# A nanobody against a bacterial retroviral-type aspartyl protease

Target protease: MRDAQRFSFTEGFDAFGVPDALPQMPLNLIYLGSELEVLALLDTGASVNVLPYNVGLQLGAVWEEQTTSVTLAGNLASVEARGLLVSAQIGNFDPVRLVFAWSQSDEAPLLLGRMNFFLEFDVCFYRSQLIFEVRPKLQNGL

Starting nanobody: QVQLVETGGGLVQPGGSLRLSCTASGFTLNYFPMTWYRQAPGKQRELVAVIRPVGDTTNYTDSVRGRFTISRDNTKNMVYLQMNSLKPEDTAVYYCNVMYILSWGQGTQVTVSS

Folding the sequences together gives this model.
């Protein structure tokens, strides 16, 4: 079993603007040679990873070049989203390919969700200690 | 490259006021939520305030609500923190940050002492 990496819950404002300690994880996004270090919320309630419009632009993605349409739930359903495949570096782990729903909304949150972050990693939340641990699943072939 | 430069810190007596400024470059400020954090010696970095791009909606941690005001000037790519009724507990290095992007400046020291 690969070693886990430990992260602290950090203060942020939740989706309702209320201050809370949140499981926000730093990661380095890599797209076509460009790199951007971001802070993303781990959200088991999210069906997919979500990337805000402006973050994708900062990473160097071109909206018109992404052709896979994605429909998001809730408040984001009225705004177009397109799939964006990005390499991610988390801590000392080997890089992983993450698929984001790149939302055409600057108000979209930066989320890591069930498809595909939680498919690639196991996570343990220790809310009373304000830490969480992330470990890659064993990869026999990928 | 995203760069953030904080200014406006200093030494002030309890009950005084300071205005912090954050100059941003490498991105267009008005498309990102912007935040202020602070870090006192030996403590974890603490969220202070956020200003969101739509409607310039603001929020604050409870310990500063009613005393601090975050604002921005998109034409100058600047964010401000107006700090009134300062207390010794507000002593910290203050940092501005772009939400979602991990880029930190050197911060600006605020010291509140009698």
């Amino acid at each position: 079993m690969r070693d886990a990496q430990r992260f602290s819950f950090t203060e942020g404002f939740d989706a309702f603007g209320v201050p809370d300690a949140l499981p926000q994880m730093p990661l380095n996004l890599i797209y076509l040679g460009s790199e951007l270090e971001v802070l993303a919320l781990l959200d088991t309630g999210a069906s997919v990873n979500v990337l805000p419009y402006n973050v994708g632009l900062q990473l160097g993605a071109v909206w018109e070049e992404q052709t896979t349409s994605v429909t998001l739930a809730g408040n984001l359903a009225s705004v177009e989203a397109r799939g964006l495949l990005v390499s991610a570096q988390i801590g000392n782990f080997d890089p992983v390919r993450l698929v984001f729903a790149w939302s055409q909304s600057d108000e979209a949150p930066l989320l890591l969700g069930r498809m595909n972050f939680f498919l690639e990693f196991d996570v343990c939340f220790y809310r009373s200690q304000l830490i969480f641990e992330v470990r890659p699943k064993l990869q026999n072939g990928l | 490259q995203v760069q953030l430069v904080e200014t406006g810190g200093g030494l002030v007596q309890p009950g005084g006021s300071l205005r912090l400024s954050c100059t941003a470059s490498g991105f267009t400020l008005n498309y990102f939520p912007m935040t202020w954090y602070r870090q006192a010696p030996g403590k974890q970095r603490e969220l202070v305030a956020v200003i969101r791009p739509v409607g310039d909606t603001t929020n604050y941690t409870d310990s500063v609500r009613g005393r601090f005001t975050i604002s921005r000037d998109n034409t100058k790519n600047m964010v401000y923190l107006q700090m009134n009724s300062l207390k010794p507990e507000d002593t910290a290095v203050y940092y501005c940050n772009v939400m979602y992007i991990l880029s930190w400046g050197q911060g600006t020291q605020v010291t509140v002492s009698s």

The site spanned a target strand (L36 to L39), a helix (Y53 to Q58), a loop (D106 to P109) and a patch around F13. Numbering is sequential along each chain, without antibody conventions. All structures and binding outcomes here were computed from models, not measured.

## The CDR loops along the strand and helix

The first mutant was F27N+L102R. Binder F27 grazed target Q58, while L102 in CDR3 lay against target P26, E37, V38 and L39 and shared backbone hydrogen bonding with E37. The pair was expected to hurt, and the starting design was kept. The mutant could not be placed reliably; a charged arginine may have suited the largely nonpolar surface poorly.

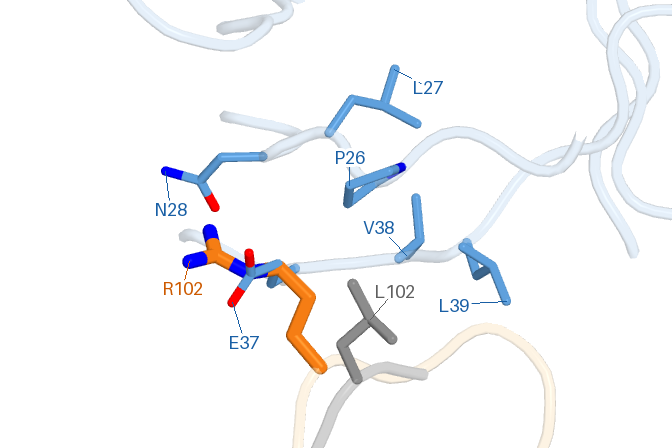
L102R laid onto the earlier pose near target P26 and E37 to L39, with the old side chain gray, the new one orange and target residues blue. The close-ups each come from a single predicted structure, whose polar contacts are dashed; the text goes by what most predictions agree on, which may be fewer bonds.

G26D+F32W+N59D+I101T altered all three CDRs. The backbone of binder G26 hydrogen-bonded to target Q58, F32 rested on target N54 and V55, N59 met F13 and the G17 backbone, and I101 touched L36. This was a poorer predicted binder. Its position on the target was uncertain, and no single substitution could be blamed.

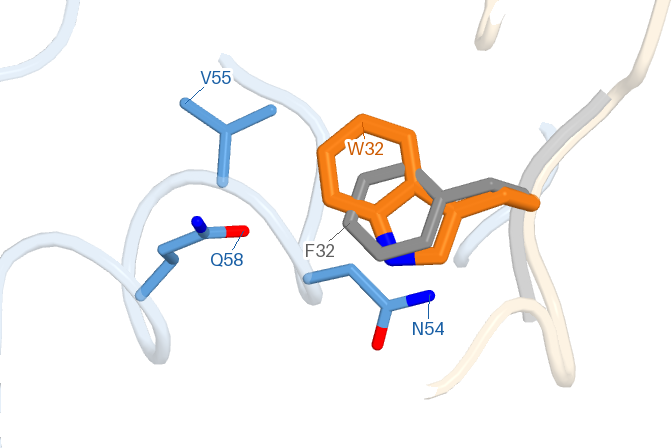
F32W beside target N54, V55 and Q58.

Y100K+I101L changed adjacent CDR3 residues. Binder Y100 paired its backbone with target L39 and nestled among P52, V55, P109 and L110, while I101 contacted target L36. The substitutions were expected to hurt. No dependable complex emerged, perhaps because lysine offered a charge and no ring to that hydrophobic cluster.

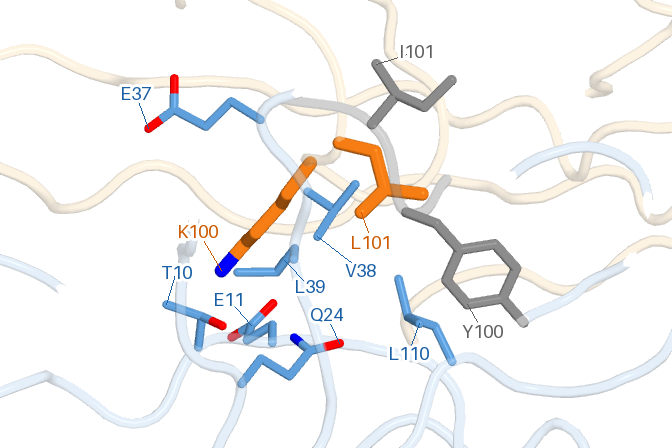
Y100K+I101L laid onto the earlier pose, near target E37 to L39 and L110.

F32W+N59K replaced the binder's ring against target N54 and V55 and its amide beside target F13 and G17. A poorer predicted binder resulted, again with no settled placement. Both mutants carrying W32 had lost ground, suggesting crowding at the helix, but both had also put a charge at binder position 59.

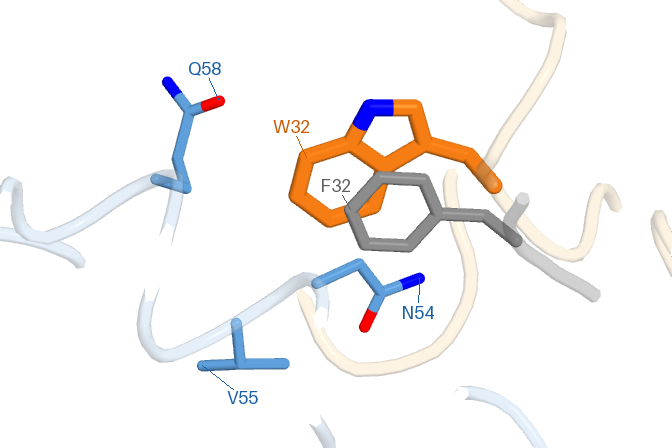
F32W with target N54, V55 and Q58.

Y31W+F32S lay within CDR1, where the Y31 backbone hydrogen-bonded to target N54 and F32 leaned on the same helix. The pair was expected to help, and it became the best design so far. Binder S32 now hydrogen-bonded to target N54, while W31 only brushed target D106. A small hydroxyl-bearing side chain plausibly suited the asparagine, though neither substitution was isolated. The gain came despite lost hydrogen bonds from binder G26, L47 and N59 to target Q58, E11 and G17, respectively.

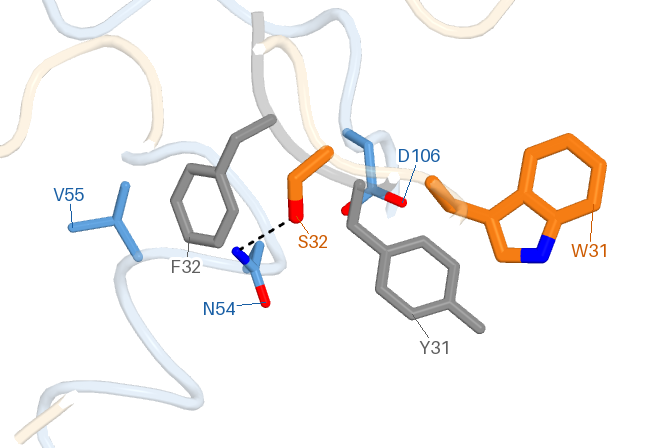
Y31W+F32S near target N54, V55 and D106.

## CDR2 and the flanking contacts

F27S+V54L+V98Y+S103D was made on that new background. Binder V54 touched target E107 and hydrogen-bonded to it through the backbone. The others had marginal contacts: F27 with target Q58, V98 with target N54 and Q58, and S103 with L36 and E37. This was a much poorer predicted binder, and its binding geometry was unresolved. An aspartate near target E37 might have been repelled, or the larger side chains might not have fitted.

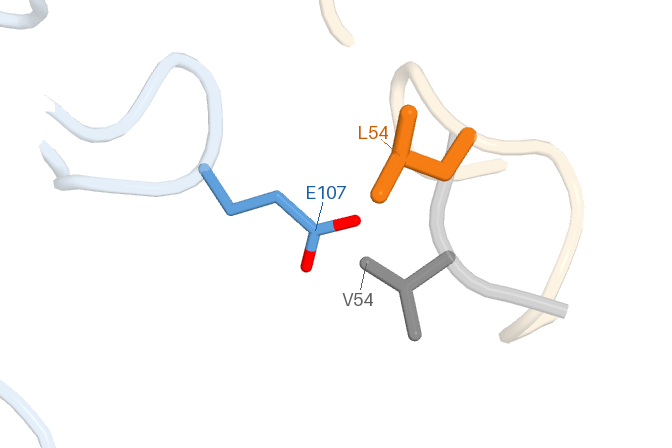
V54L beside target E107.

L29S+L102G combined a binder position lacking steady target contact with the leucine lying on target P26 and E37 to L39. It was expected to hurt. The model found no convincing arrangement. Glycine removes the nonpolar side chain and makes the backbone more flexible, which could have weakened the pairing with the target strand.

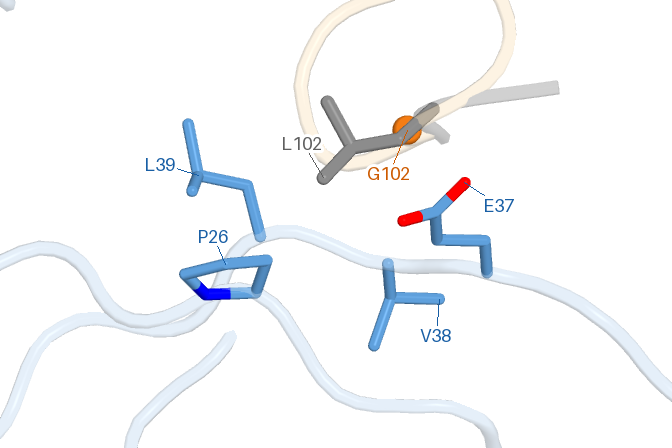
L102G near target P26, E37, V38 and L39.

In P53A+N59G, the proline had rested on target E107 and the asparagine on target F13 and G17. The mutant was a better predicted binder and was carried forward. Binder A53 kept the E107 contact and added a backbone hydrogen bond, possibly because alanine has the amide hydrogen that proline lacks. G59 retained only faint contact with its patch, while binder T57 reached target F16.

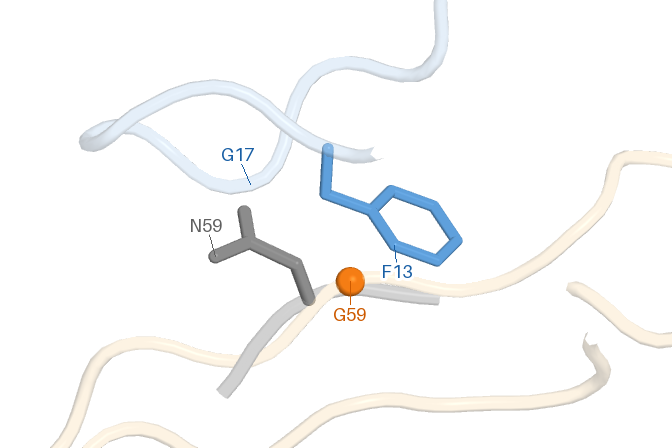
N59G beside target F13 and G17.

V54N+Y100E replaced the binder valine at target E107 and the tyrosine against target L39, P52, P109 and L110. These substitutions were expected to hurt greatly. With no trustworthy complex to inspect, one likely explanation was the cost of burying a carboxylate among prolines and leucines.

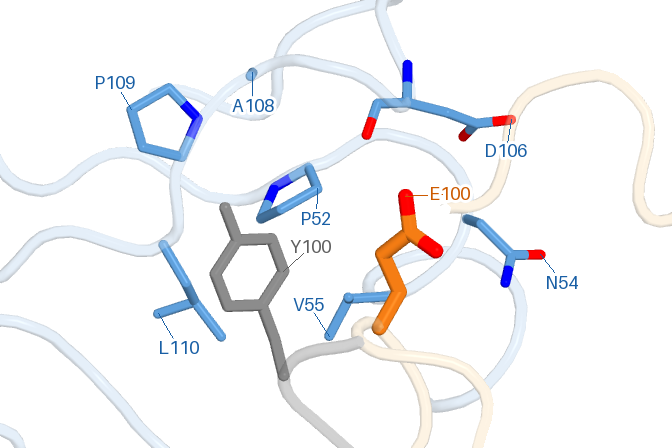
Y100E laid onto the earlier pose, near target P52, V55, P109 and L110.

L29F+V50S+V54G+G59N included a return to the original asparagine. Binder L29 had no persistent target contact, V50 touched target F13, V54 engaged E107, and G59 skimmed F13 and G17. The mutant was a far better predicted binder and became the best design so far.

Binder S50 still met target F13, N59 again covered F13 and G17, G54 lightly touched D106, and F29 stayed clear of the target. In CDR1, G26 regained its hydrogen bond to target Q58, T28 reached L57, and W31 settled on Y53. Binder A53 and T61 lost hydrogen bonds to target E107 and E11, and T57 left F16. Closer seating of CDR1 on the helix may have outweighed those losses, but the credit belonged to the whole set.

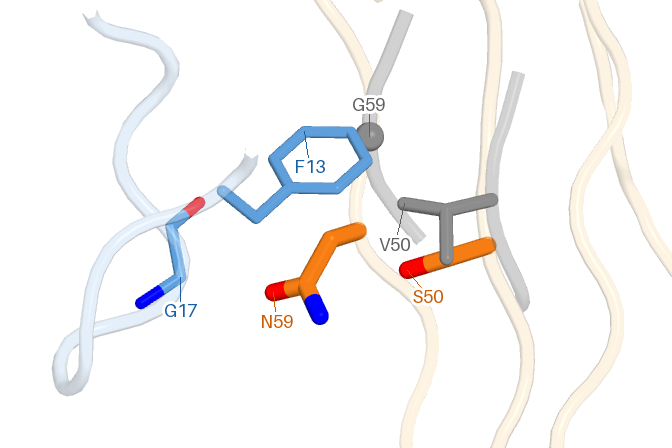
G59N and V50S beside target F13 and G17.

## The acidic loop and the CDR3 contact surface

R52G+L102F changed the binder arginine that formed a salt bridge with target E107 and the leucine on the target strand. The combination was expected to hurt and was not kept. F102 preserved the leucine's contacts, including the backbone pairing, whereas G52 no longer held the target. The missing salt bridge was the likelier cause, although a cost from the larger ring could not be excluded.

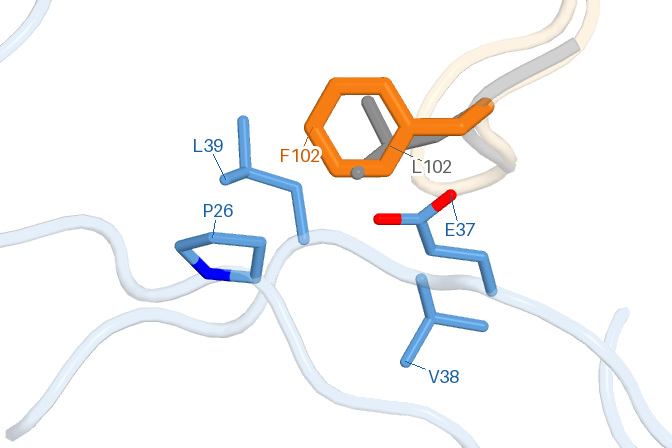
L102F against target P26, E37, V38 and L39.

F27Q+Y100Q removed two binder rings, one grazing target Q58 and the other set among target P52, V55, P109 and L110. It was a much poorer predicted binder. Q100 kept the backbone pairing with target L39, but of the cluster it touched only L110. Q27 had no stable contact, binder T28 replaced G26 in hydrogen bonding to target Q58, and I101 reached V55. Backbone pairing apparently could not compensate for the lost aromatic packing.

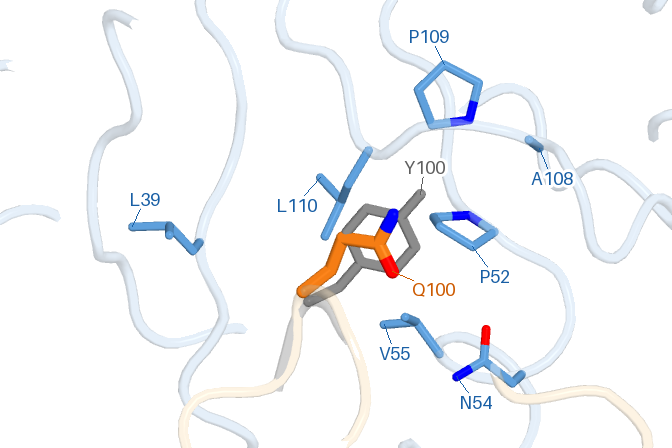
Y100Q near target L39, P52, V55, P109 and L110.

F27I+R52I+N59G+Y100D altered the binder's light touch on target Q58, its salt bridge to E107, its contact with F13 and G17, and its ring in the hydrophobic cluster. A large loss of binding was expected. The mutant had no clear docking position. Since N59G had earlier been part of a gain, the lost arginine and the aspartate facing nonpolar residues were stronger suspects.

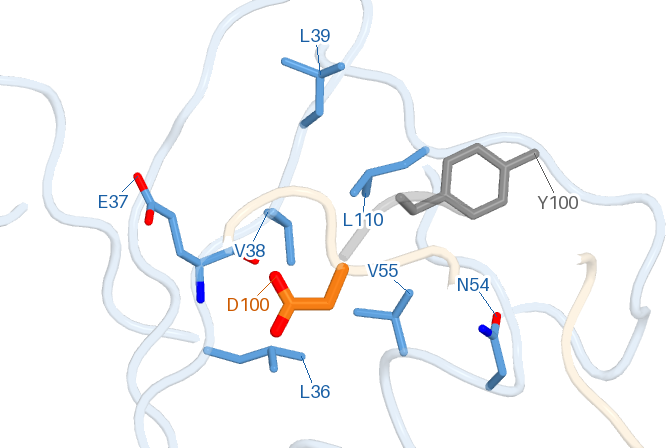
Y100D laid onto the earlier pose, near target L39, V55 and L110.

In F27L+G54S+M99L+Y100L, binder F27, G54 and M99 had only slight contact with target Q58, D106 and N54, respectively, while Y100 occupied the cluster. This mutant was expected to hurt badly. Its placement was indeterminate. Leucine is nonpolar, so the result hinted that the ring's size and shape also mattered, though the accompanying substitutions clouded that inference.

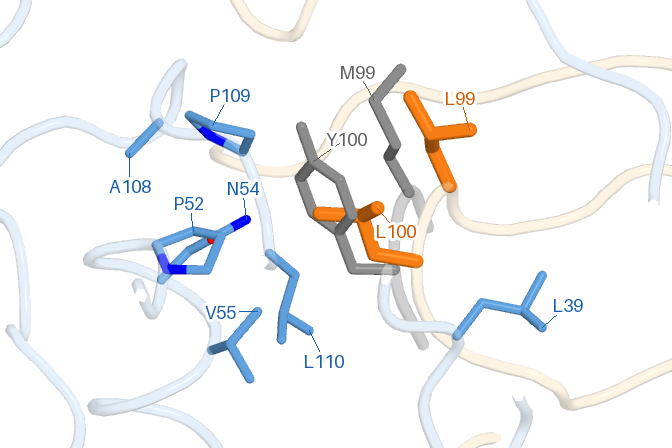
Y100L and M99L near target L39, P52, N54, V55 and L110.

T28G+M99E+Y100M+L102Q replaced binder residues that touched target L57, brushed target N54, filled the cluster and lay along the strand, respectively. It proved a far poorer predicted binder, with no credible bound arrangement. Flexible methionine and polar glutamine may have disrupted two neighbouring nonpolar contacts at once.

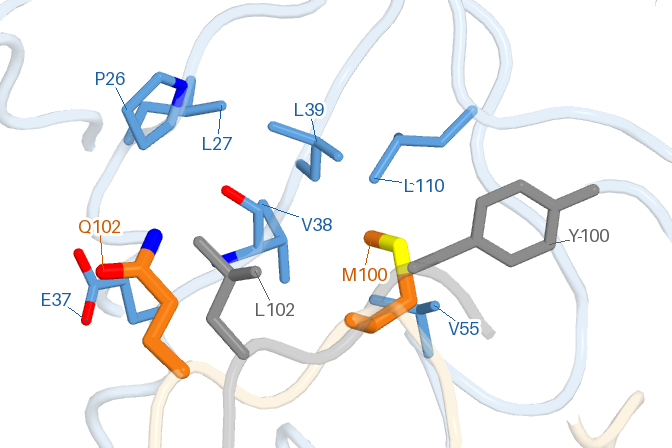
Y100M and L102Q laid onto the earlier pose, near target P26, E37 to L39, V55 and L110.

## The interface as a whole

The best design overall carried L29F+Y31W+F32S+V50S+P53A+V54G. It was a far better predicted binder than the start, with a confidently modelled interface.

Final nanobody: QVQLVETGGGLVQPGGSLRLSCTASGFTFNWSPMTWYRQAPGKQRELVASIRAGGDTTNYTDSVRGRFTISRDNTKNMVYLQMNSLKPEDTAVYYCNVMYILSWGQGTQVTVSS

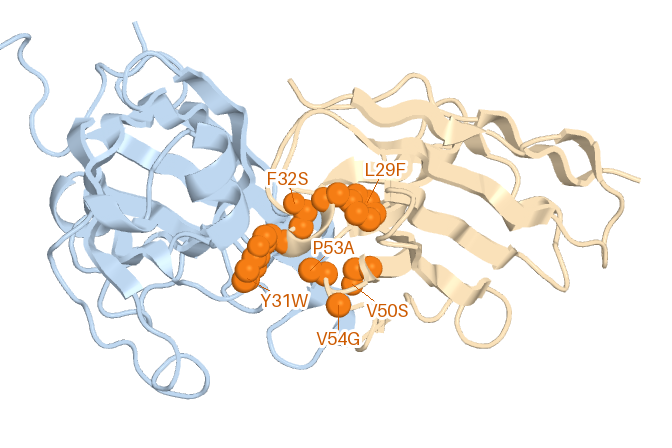
The final complex, with the target pale blue, the binder pale orange and side chains that differ from the start as orange spheres.

The predictions favored a CDR3 whose backbone paired with target E37 and L39, with tyrosine at binder position 100 covering target P52, V55, P109 and L110, and a bulky nonpolar residue such as leucine at 102. Every mutant that replaced either residue fared worse, although each carried other substitutions too.

At the target helix, the favored binder offered a small polar S32 to N54, an aromatic W31 to Y53, T28 to L57 and the G26 backbone to Q58. At the acidic loop, it offered a positive R52 to target E107, followed by small residues at 53 and 54. Binder L47, S50, N59 and T61 surrounded target F13. Binder E46 remained close to target E11, a possible repulsion that was never tested.

The predictions argued against charged, polar or aliphatic replacements for binder Y100, against glycine or polar residues at 102, and against giving up R52. More tentatively, they disfavored tryptophan at 32 and a charge at 59.